Side-chain swaps in a minibinder against a DUF1016 protein

The target was the DUF1016 N-terminal domain-containing protein from Capnocytophaga, possibly a single domain of it: METLQKCIIDIKQILLQAQQKAYQATAFAMIEGFWRIGRRIVEEEQQGSIRANYGEQVIAQLSKELGKGFSKRTLWDYKKFYLTFPNIEDCAHMCAQLTWSHIRLIMRVESNQARDYYLQETAQQHWSVRTLERNINTLSSFCY

The starting design was an 83-residue helical minibinder: MTDDEKIEKILEEMRKKYEELLEEAKKKTTEDDQDDVITELMEIAFKKMALVGLLFKNSPNFEKYKKEHDELYNKYLEEMKKI

Folding the sequences together gives this model.
């Protein structure tokens, strides 16, 4: 019967949508991991010395101990990610569609409204990292 | 194609991509740029193995292929760390 054919098609669509959700959740898990590293660094700094350079010492020592893949810039970027988005859930959907390189560029934008714009446009328009960078640079030159 | 053949094809495509990333990392001159390639390696590995798991986790040889991939990924990660 044609109703069974429609049922088969609907089930296949349900499975495809579940696959896409699982893929997005896995991609977000890695980005959430970077956020949690940033949070853990901030927590360590808050337990430390009041000396002006303590935060620099924490990141430098972590970079030394963790080795390749954890440069000072990389660890600082994780920290900045947490500080920029202290509630990761607010941007989770859009962050799950982006690469880390996209997120690093957007973190450098100081305006909350502008960051939301770039998150939304990059996810919706499927901007490459190069396109996002160009658009940030171009739009930052607009007069008020 | 059987499930085994599909998984093996995906793993070979991943191996080729990991080799490309290793060669790209060798061309980078700063620790920061090398980290960016390592991050790309991580992103591809997570995304592709999530897809393989979603499609094939109930296949008889899935755990064998997951182990093969994990060994392949760690090989390339360690090679990148030596740069």
């Amino acid at each position: 019967m044609e109703t069974l054919q429609k049922c088969i098609i609907d089930i296949k669509q349900i499975l495809l949508q579940a696959q896409q959700k699982a893929y997005q959740a896995t991609a977000f898990a890695m980005i959430e991991g970077f956020w949690r590293i940033g949070r853990r660094i901030v927590e360590e700094e808050q337990q430390g010395s009041i000396r002006a350079n303590y935060g620099e010492q924490v990141i430098a020592q972590l970079s030394k101990e963790l080795g390749k893949g954890f440069s000072k810039r990389t660890l600082w970027d994780y920290k900045k990610f947490y500080l920029t988005f202290p509630n990761i859930e607010d941007c989770a959907h859009m962050c799950a569609q982006l690469t880390w390189s996209h997120i690093r560029l957007i973190m450098r934008v100081e305006s909350n409204q502008a960051r939301d714009y770039y998150l939304q446009e990059t996810a919706q328009q499927h901007w490459s990292v190069r396109t996002l960078e160009r658009n940030i640079n171009t739009l930052s030159s607009f007069c008020y | 194609m059987t499930d085994d053949e599909k998984i093996e094809k995906i793993l070979e495509e991943m191996r080729k991509k990991y080799e490309e990333l290793l060669e790209e990392a060798k061309k980078k001159t700063t620790e920061d740029d090398q980290d960016d390639v390592i991050t790309e390696l991580m992103e591809i590995a997570f995304k592709k193995m999530a897809l393989v798991g979603l499609l094939f986790k109930n296949s008889p040889n899935f755990e064998k292929y997951k182990k093969e991939h994990d060994e392949l990924y760690n090989k390339y990660l360690e090679e990148m760390k030596k740069i």

The target site spanned helices and loops around Leu15–Phe34, Lys68–Tyr78 and Thr99–Arg104. All structures and outcomes here are a model's predictions, plausible but untested by experiment. Each candidate was compared with the parent, the best design up to then, and all swaps were in the binder.

The first candidate was p.Ile38Val/p.Glu43Met, in helix 2. The starting design could not be placed reliably on the target, so the old residues had no known partners. Predicted affinity was lower, and placement stayed uncertain.

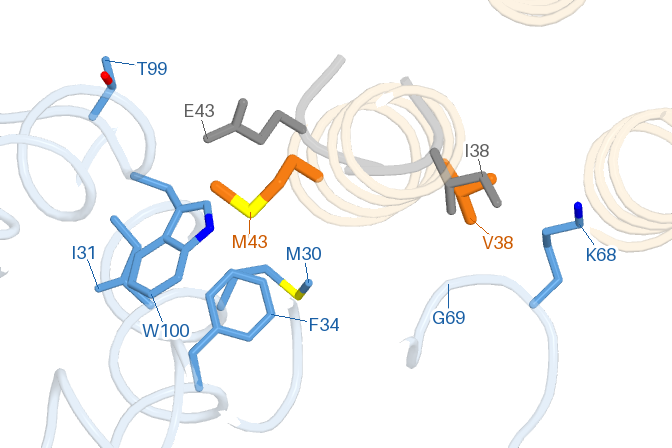
Swaps p.Ile38Val/p.Glu43Met near target Met30, Phe34, Lys68 and Trp100, with old side chains gray, new ones orange and target residues blue. Dashes in these pictures mark polar contacts in a single prediction; the discussion ignores those that don't recur across predictions.

Next, p.Glu43Val/p.Met80Asp altered helices 2 and 3 of the same unplaced parent. Computed binding went down, with no dependable pose to explain why.

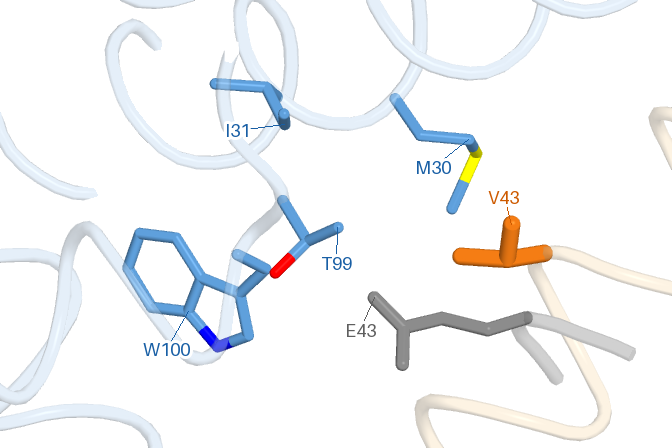
Swap p.Glu43Val with target Met30, Ile31, Thr99 and Trp100.

In p.Asp32Ala/p.Met42Leu/p.Met80Glu, helix 2 lost an acid and helix 3 gained one, at positions without assignable contacts. This gave lower predicted affinity and left the pose unresolved.

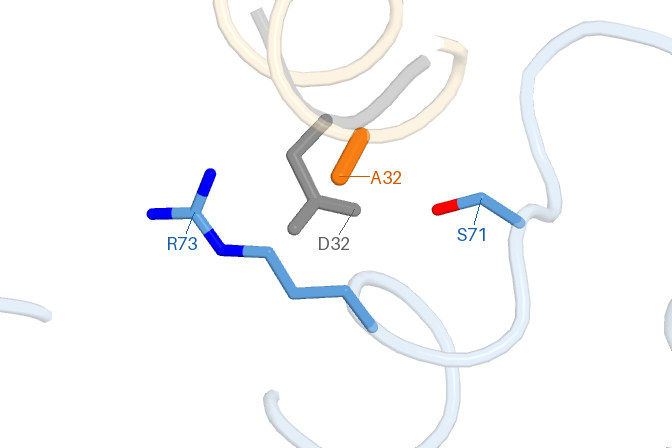
Swap p.Asp32Ala with target Ser71 and Arg73.

Candidate p.Ala50Leu/p.Leu54Phe enlarged two helix 2 side chains whose partners were also unknown. Computed binding fell, and no trustworthy complex emerged.

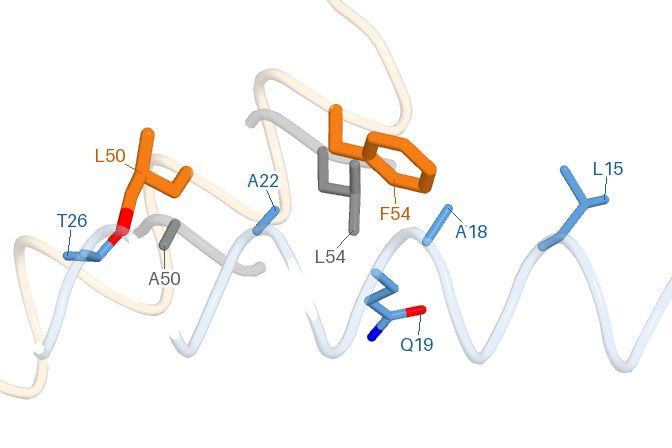
Swaps p.Ala50Leu/p.Leu54Phe with target Leu15, Ala18, Gln19, Ala22 and Thr26.

Candidate p.Thr39Ile/p.Leu54Met/p.His69Tyr changed helices 2 and 3, again without known contacts. Predicted affinity was higher, and this became the parent. In the pose that now appeared, Ile39 rested against target Phe34 and Trp100, and Met54 against target Gln19, Ala22 and Tyr23. Tyr69 had no lasting partner. Isoleucine probably suited the aromatic patch better than polar threonine, although no swap was tested alone.

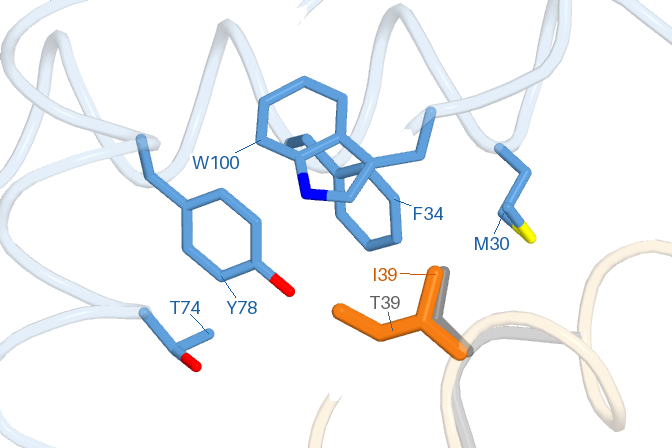
Swap p.Thr39Ile with target Met30, Phe34, Thr74, Tyr78 and Trp100.

The helix 1 swaps p.Ile7Phe/p.Lys9Glu/p.Ala25Met replaced residues that did not engage the target. Computed binding went down and the pose became uncertain, which direct contacts did not explain.

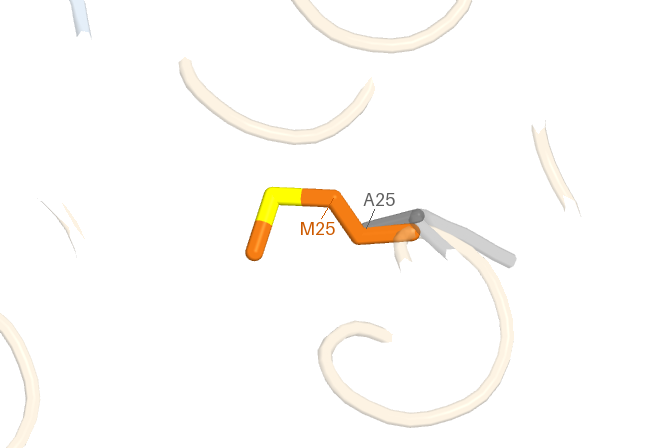
Swap p.Ala25Met overlaid on the parent's pose, with no target residue near enough to show.

Candidate p.Asp32Trp/p.Leu51Phe put aromatics into helix 2. Asp32 had hydrogen-bonded to target Ser71 and, through its backbone, to target Arg73, while Leu51 lay against target Tyr23. Predicted affinity was far lower, and the binder could no longer be placed. Bulky tryptophan may have fitted poorly on a polar, basic surface.

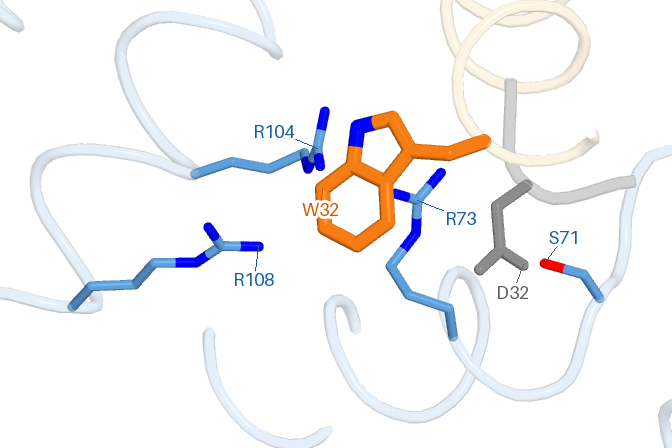
Swap p.Asp32Trp overlaid on the parent's pose, with target Ser71, Arg73, Arg104 and Arg108.

Nearby in helix 2, p.Glu31Gln/p.Gln34Trp replaced a glutamate touching target Ser71 and a glutamine hydrogen-bonded to target Lys68. Computed binding dropped sharply, leaving no reliable pose. Losing a negative charge and a lysine partner plausibly weakened the match to this loop.

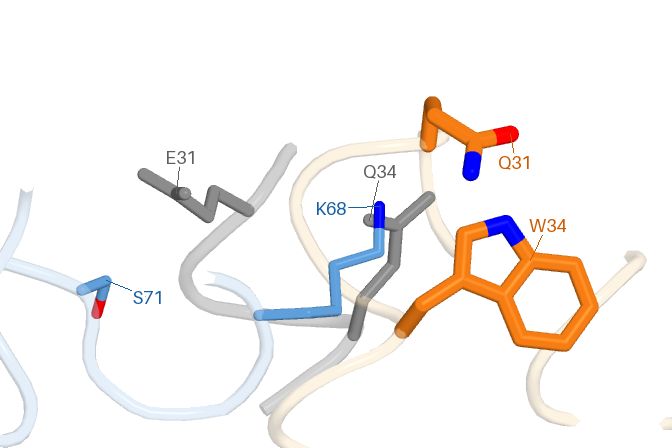
Swaps p.Glu31Gln/p.Gln34Trp overlaid on the parent's pose, with target Lys68 and Ser71.

Candidate p.Asp35Glu/p.Phe46Trp enlarged two helix 2 residues. Asp35 had hydrogen-bonded to the backbone of target Gly69 and Ser71 and to the side chains of target Ser71 and Thr74. Phe46 had contacted target Met30. The result was far lower predicted affinity and an undefined pose. Glutamate keeps the charge but may reach too far for that network, and tryptophan may have been too large.

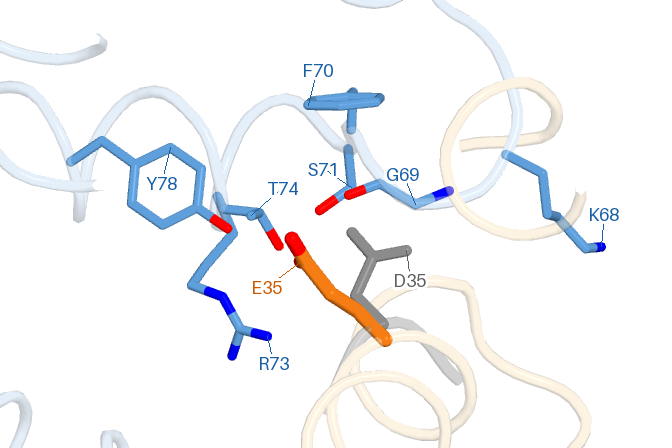
Swap p.Asp35Glu overlaid on the parent's pose, with target Gly69, Ser71, Arg73 and Thr74.

Candidate p.Ile7Phe/p.Leu51Glu changed a helix 1 residue without target contacts and the helix 2 leucine beside target Tyr23. Computed binding went up greatly, making this the parent. Neither new residue held onto the target, but the pose shifted. Binder Phe46 gained target Ala18 and Gln19, and binder Ile38 reached target Lys68, while binder Ala50 left target Thr26 and binder Met54 left target Gln19. The benefit may have come from this reseating and could not be assigned to either swap.

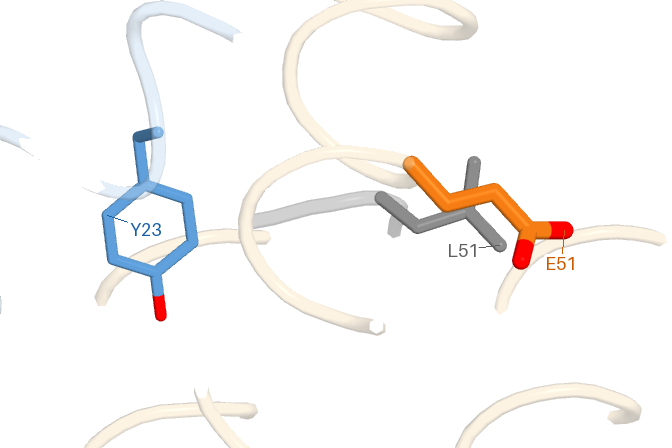
Swap p.Leu51Glu with target Tyr23.

Candidate p.Asp36Asn/p.Met49Gln/p.Met80Gly followed. In helix 2, Asp36 had formed salt bridges with target Arg73 and Arg104, and Met49 had lain against target Gln19, Ala22 and Tyr23. Met80 in helix 3 had grazed target Lys68. Predicted affinity was much lower. Asn36 kept only a hydrogen bond to Arg104, Gln49 stayed by Ala22 and Tyr23 and bonded to the Gln19 backbone, and Gly80 lost contact. Binder Asp32 also lost its hydrogen bonds. The missing charge was a likely cause, though glycine could also have loosened helix 3.

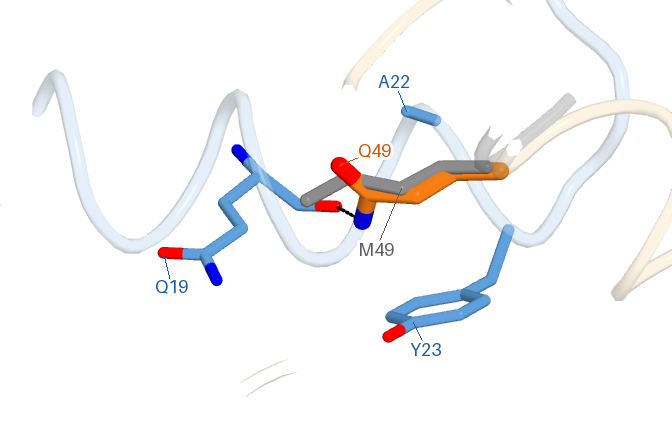
Swap p.Met49Gln with target Gln19, Ala22 and Tyr23.

Candidate p.Leu11Lys/p.Asn58Asp added charges in helix 1 and the loop after helix 2, where neither old residue engaged the target. Computed binding rose, and both swaps were carried forward. The new residues also stayed off the target, while binder Ile38 left target Lys68 and binder Phe46 left target Ala29. The contacts did not account for the gain.

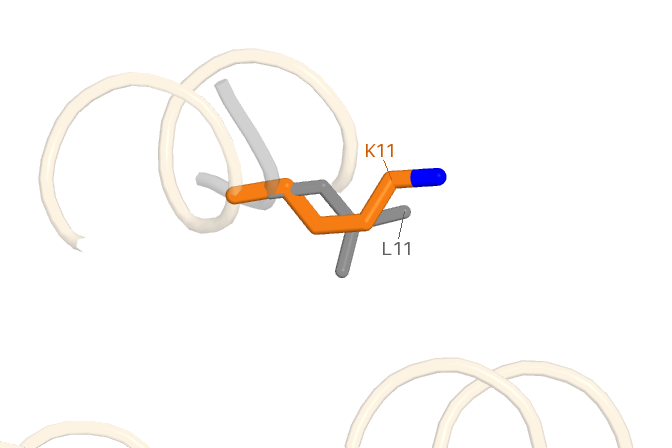
Swap p.Leu11Lys, with no target residue within drawing range.

With p.Lys9Glu/p.Ile44Tyr, helices 1 and 2 changed at other positions lacking target partners. Predicted affinity was lower. Neither replacement found a partner, so any cause was presumably indirect.

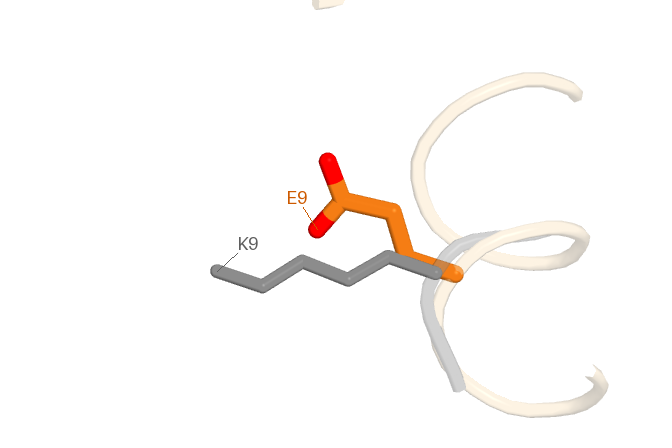
Swap p.Lys9Glu, with no target residue close enough to appear.

Candidate p.Asp32Ser/p.Phe46Met/p.Asn74Ser spanned helices 2 and 3. Asp32 had bonded to target Ser71 and Arg73, Phe46 had sat among target Ala18, Gln19, Ala22 and Met30, and Asn74 had brushed target Gln19. Computed binding went down steeply. Ser32 still touched Arg73 but lost the hydrogen bonds, Met46 kept the same neighbors, and Ser74 lost contact. The missing acid may have mattered, as in the alanine and tryptophan candidates, and methionine may have filled the ring's space less well.

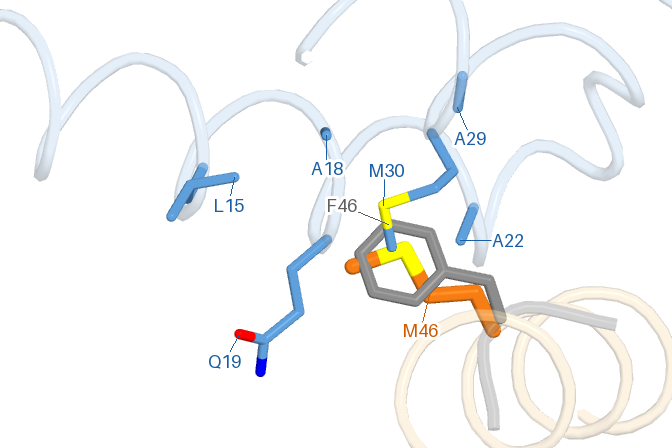
Swap p.Phe46Met with target Leu15, Ala18, Gln19, Ala22, Ala29 and Met30.

In helix 3, p.Lys66Gln/p.Asp70Asn neutralized two residues lying against target Tyr23. Lys66 had bonded to it through the backbone, and Asp70 to both it and target Gln19. Predicted affinity was lower. Those contacts all persisted, and binder Phe46 regained target Ala29, so the charges themselves may have helped, perhaps by stabilizing the helix.

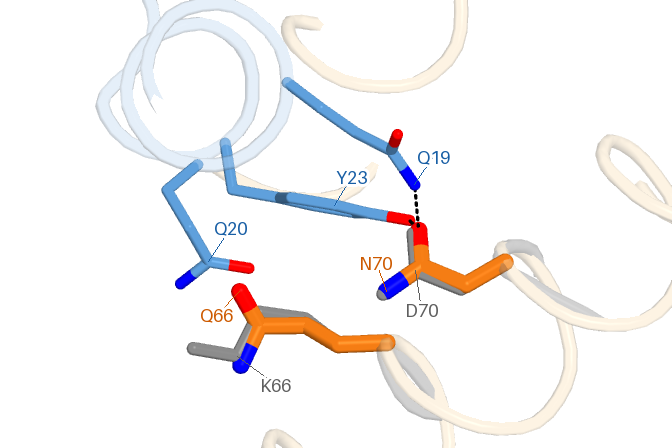
Swaps p.Lys66Gln/p.Asp70Asn with target Gln19, Gln20 and Tyr23.

Candidate p.Met42Phe/p.Tyr73Gln replaced a helix 2 methionine nestled against target Met30 and Phe34 and a helix 3 tyrosine against target Gln19. A large fall in computed binding followed. Phe42 only skimmed Met30, and Gln73 scarcely reached Gln19. Despite some new contacts elsewhere, binder Asp70 lost its bond to Gln19 and binder Lys81 left target Lys68. A rigid ring probably fitted worse than flexible methionine, and glutamine offered less surface than tyrosine.

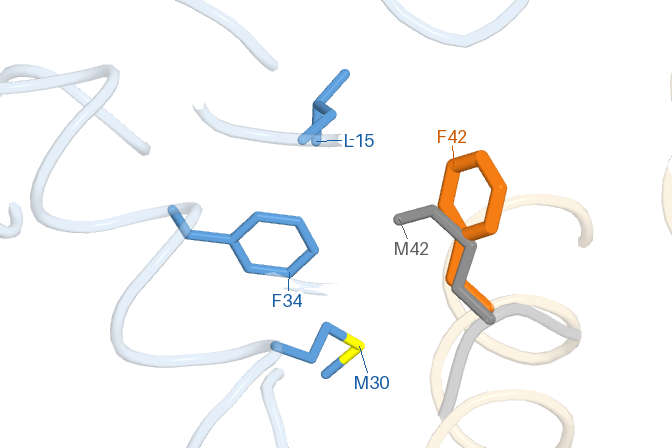
Swap p.Met42Phe with target Leu15, Met30 and Phe34.

The best design carried p.Ile7Phe/p.Leu11Lys/p.Thr39Ile/p.Leu51Glu/p.Leu54Met/p.Asn58Asp/p.His69Tyr and had a confidently modelled interface, with far higher predicted affinity than the start: MTDDEKFEKIKEEMRKKYEELLEEAKKKTTEDDQDDVIIELMEIAFKKMAEVGMLFKDSPNFEKYKKEYDELYNKYLEEMKKI

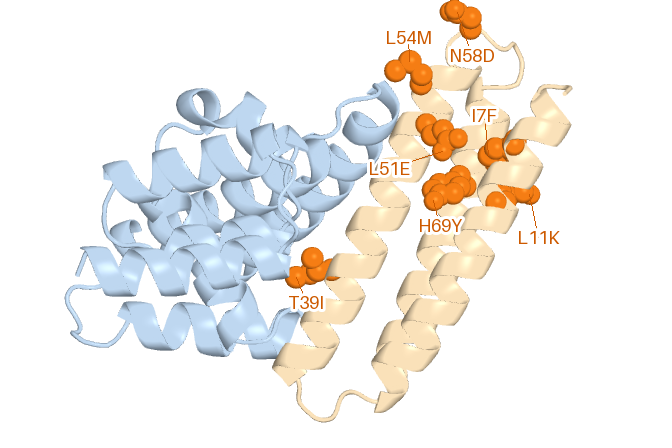
The final complex, with the target pale blue, the binder pale orange and side chains differing from the start as orange spheres.

The predictions favored a helix 2 with an acidic, polar beginning and a hydrophobic middle. Binder Asp32, Asp35 and Asp36 served target Ser71, Thr74, Arg73 and Arg104, flanked by binder Glu31 and Gln34. Binder Ile39, Met42, Phe46 and Met49 covered the target surface from Trp100 and Phe34 through Met30 to Tyr23, and binder Glu43 bonded to the Trp100 backbone. From helix 3, binder Lys66, Asp70 and Tyr73 met target Tyr23 and Gln19. Since swaps always came in groups, individual preferences remain inferences. The predictions argued against neutralizing the acids, lengthening Asp35, putting bulky aromatics at binder positions 32, 34 or 42, or replacing Phe46 or Tyr73. They also favored some swaps away from the interface, for reasons the contacts left open.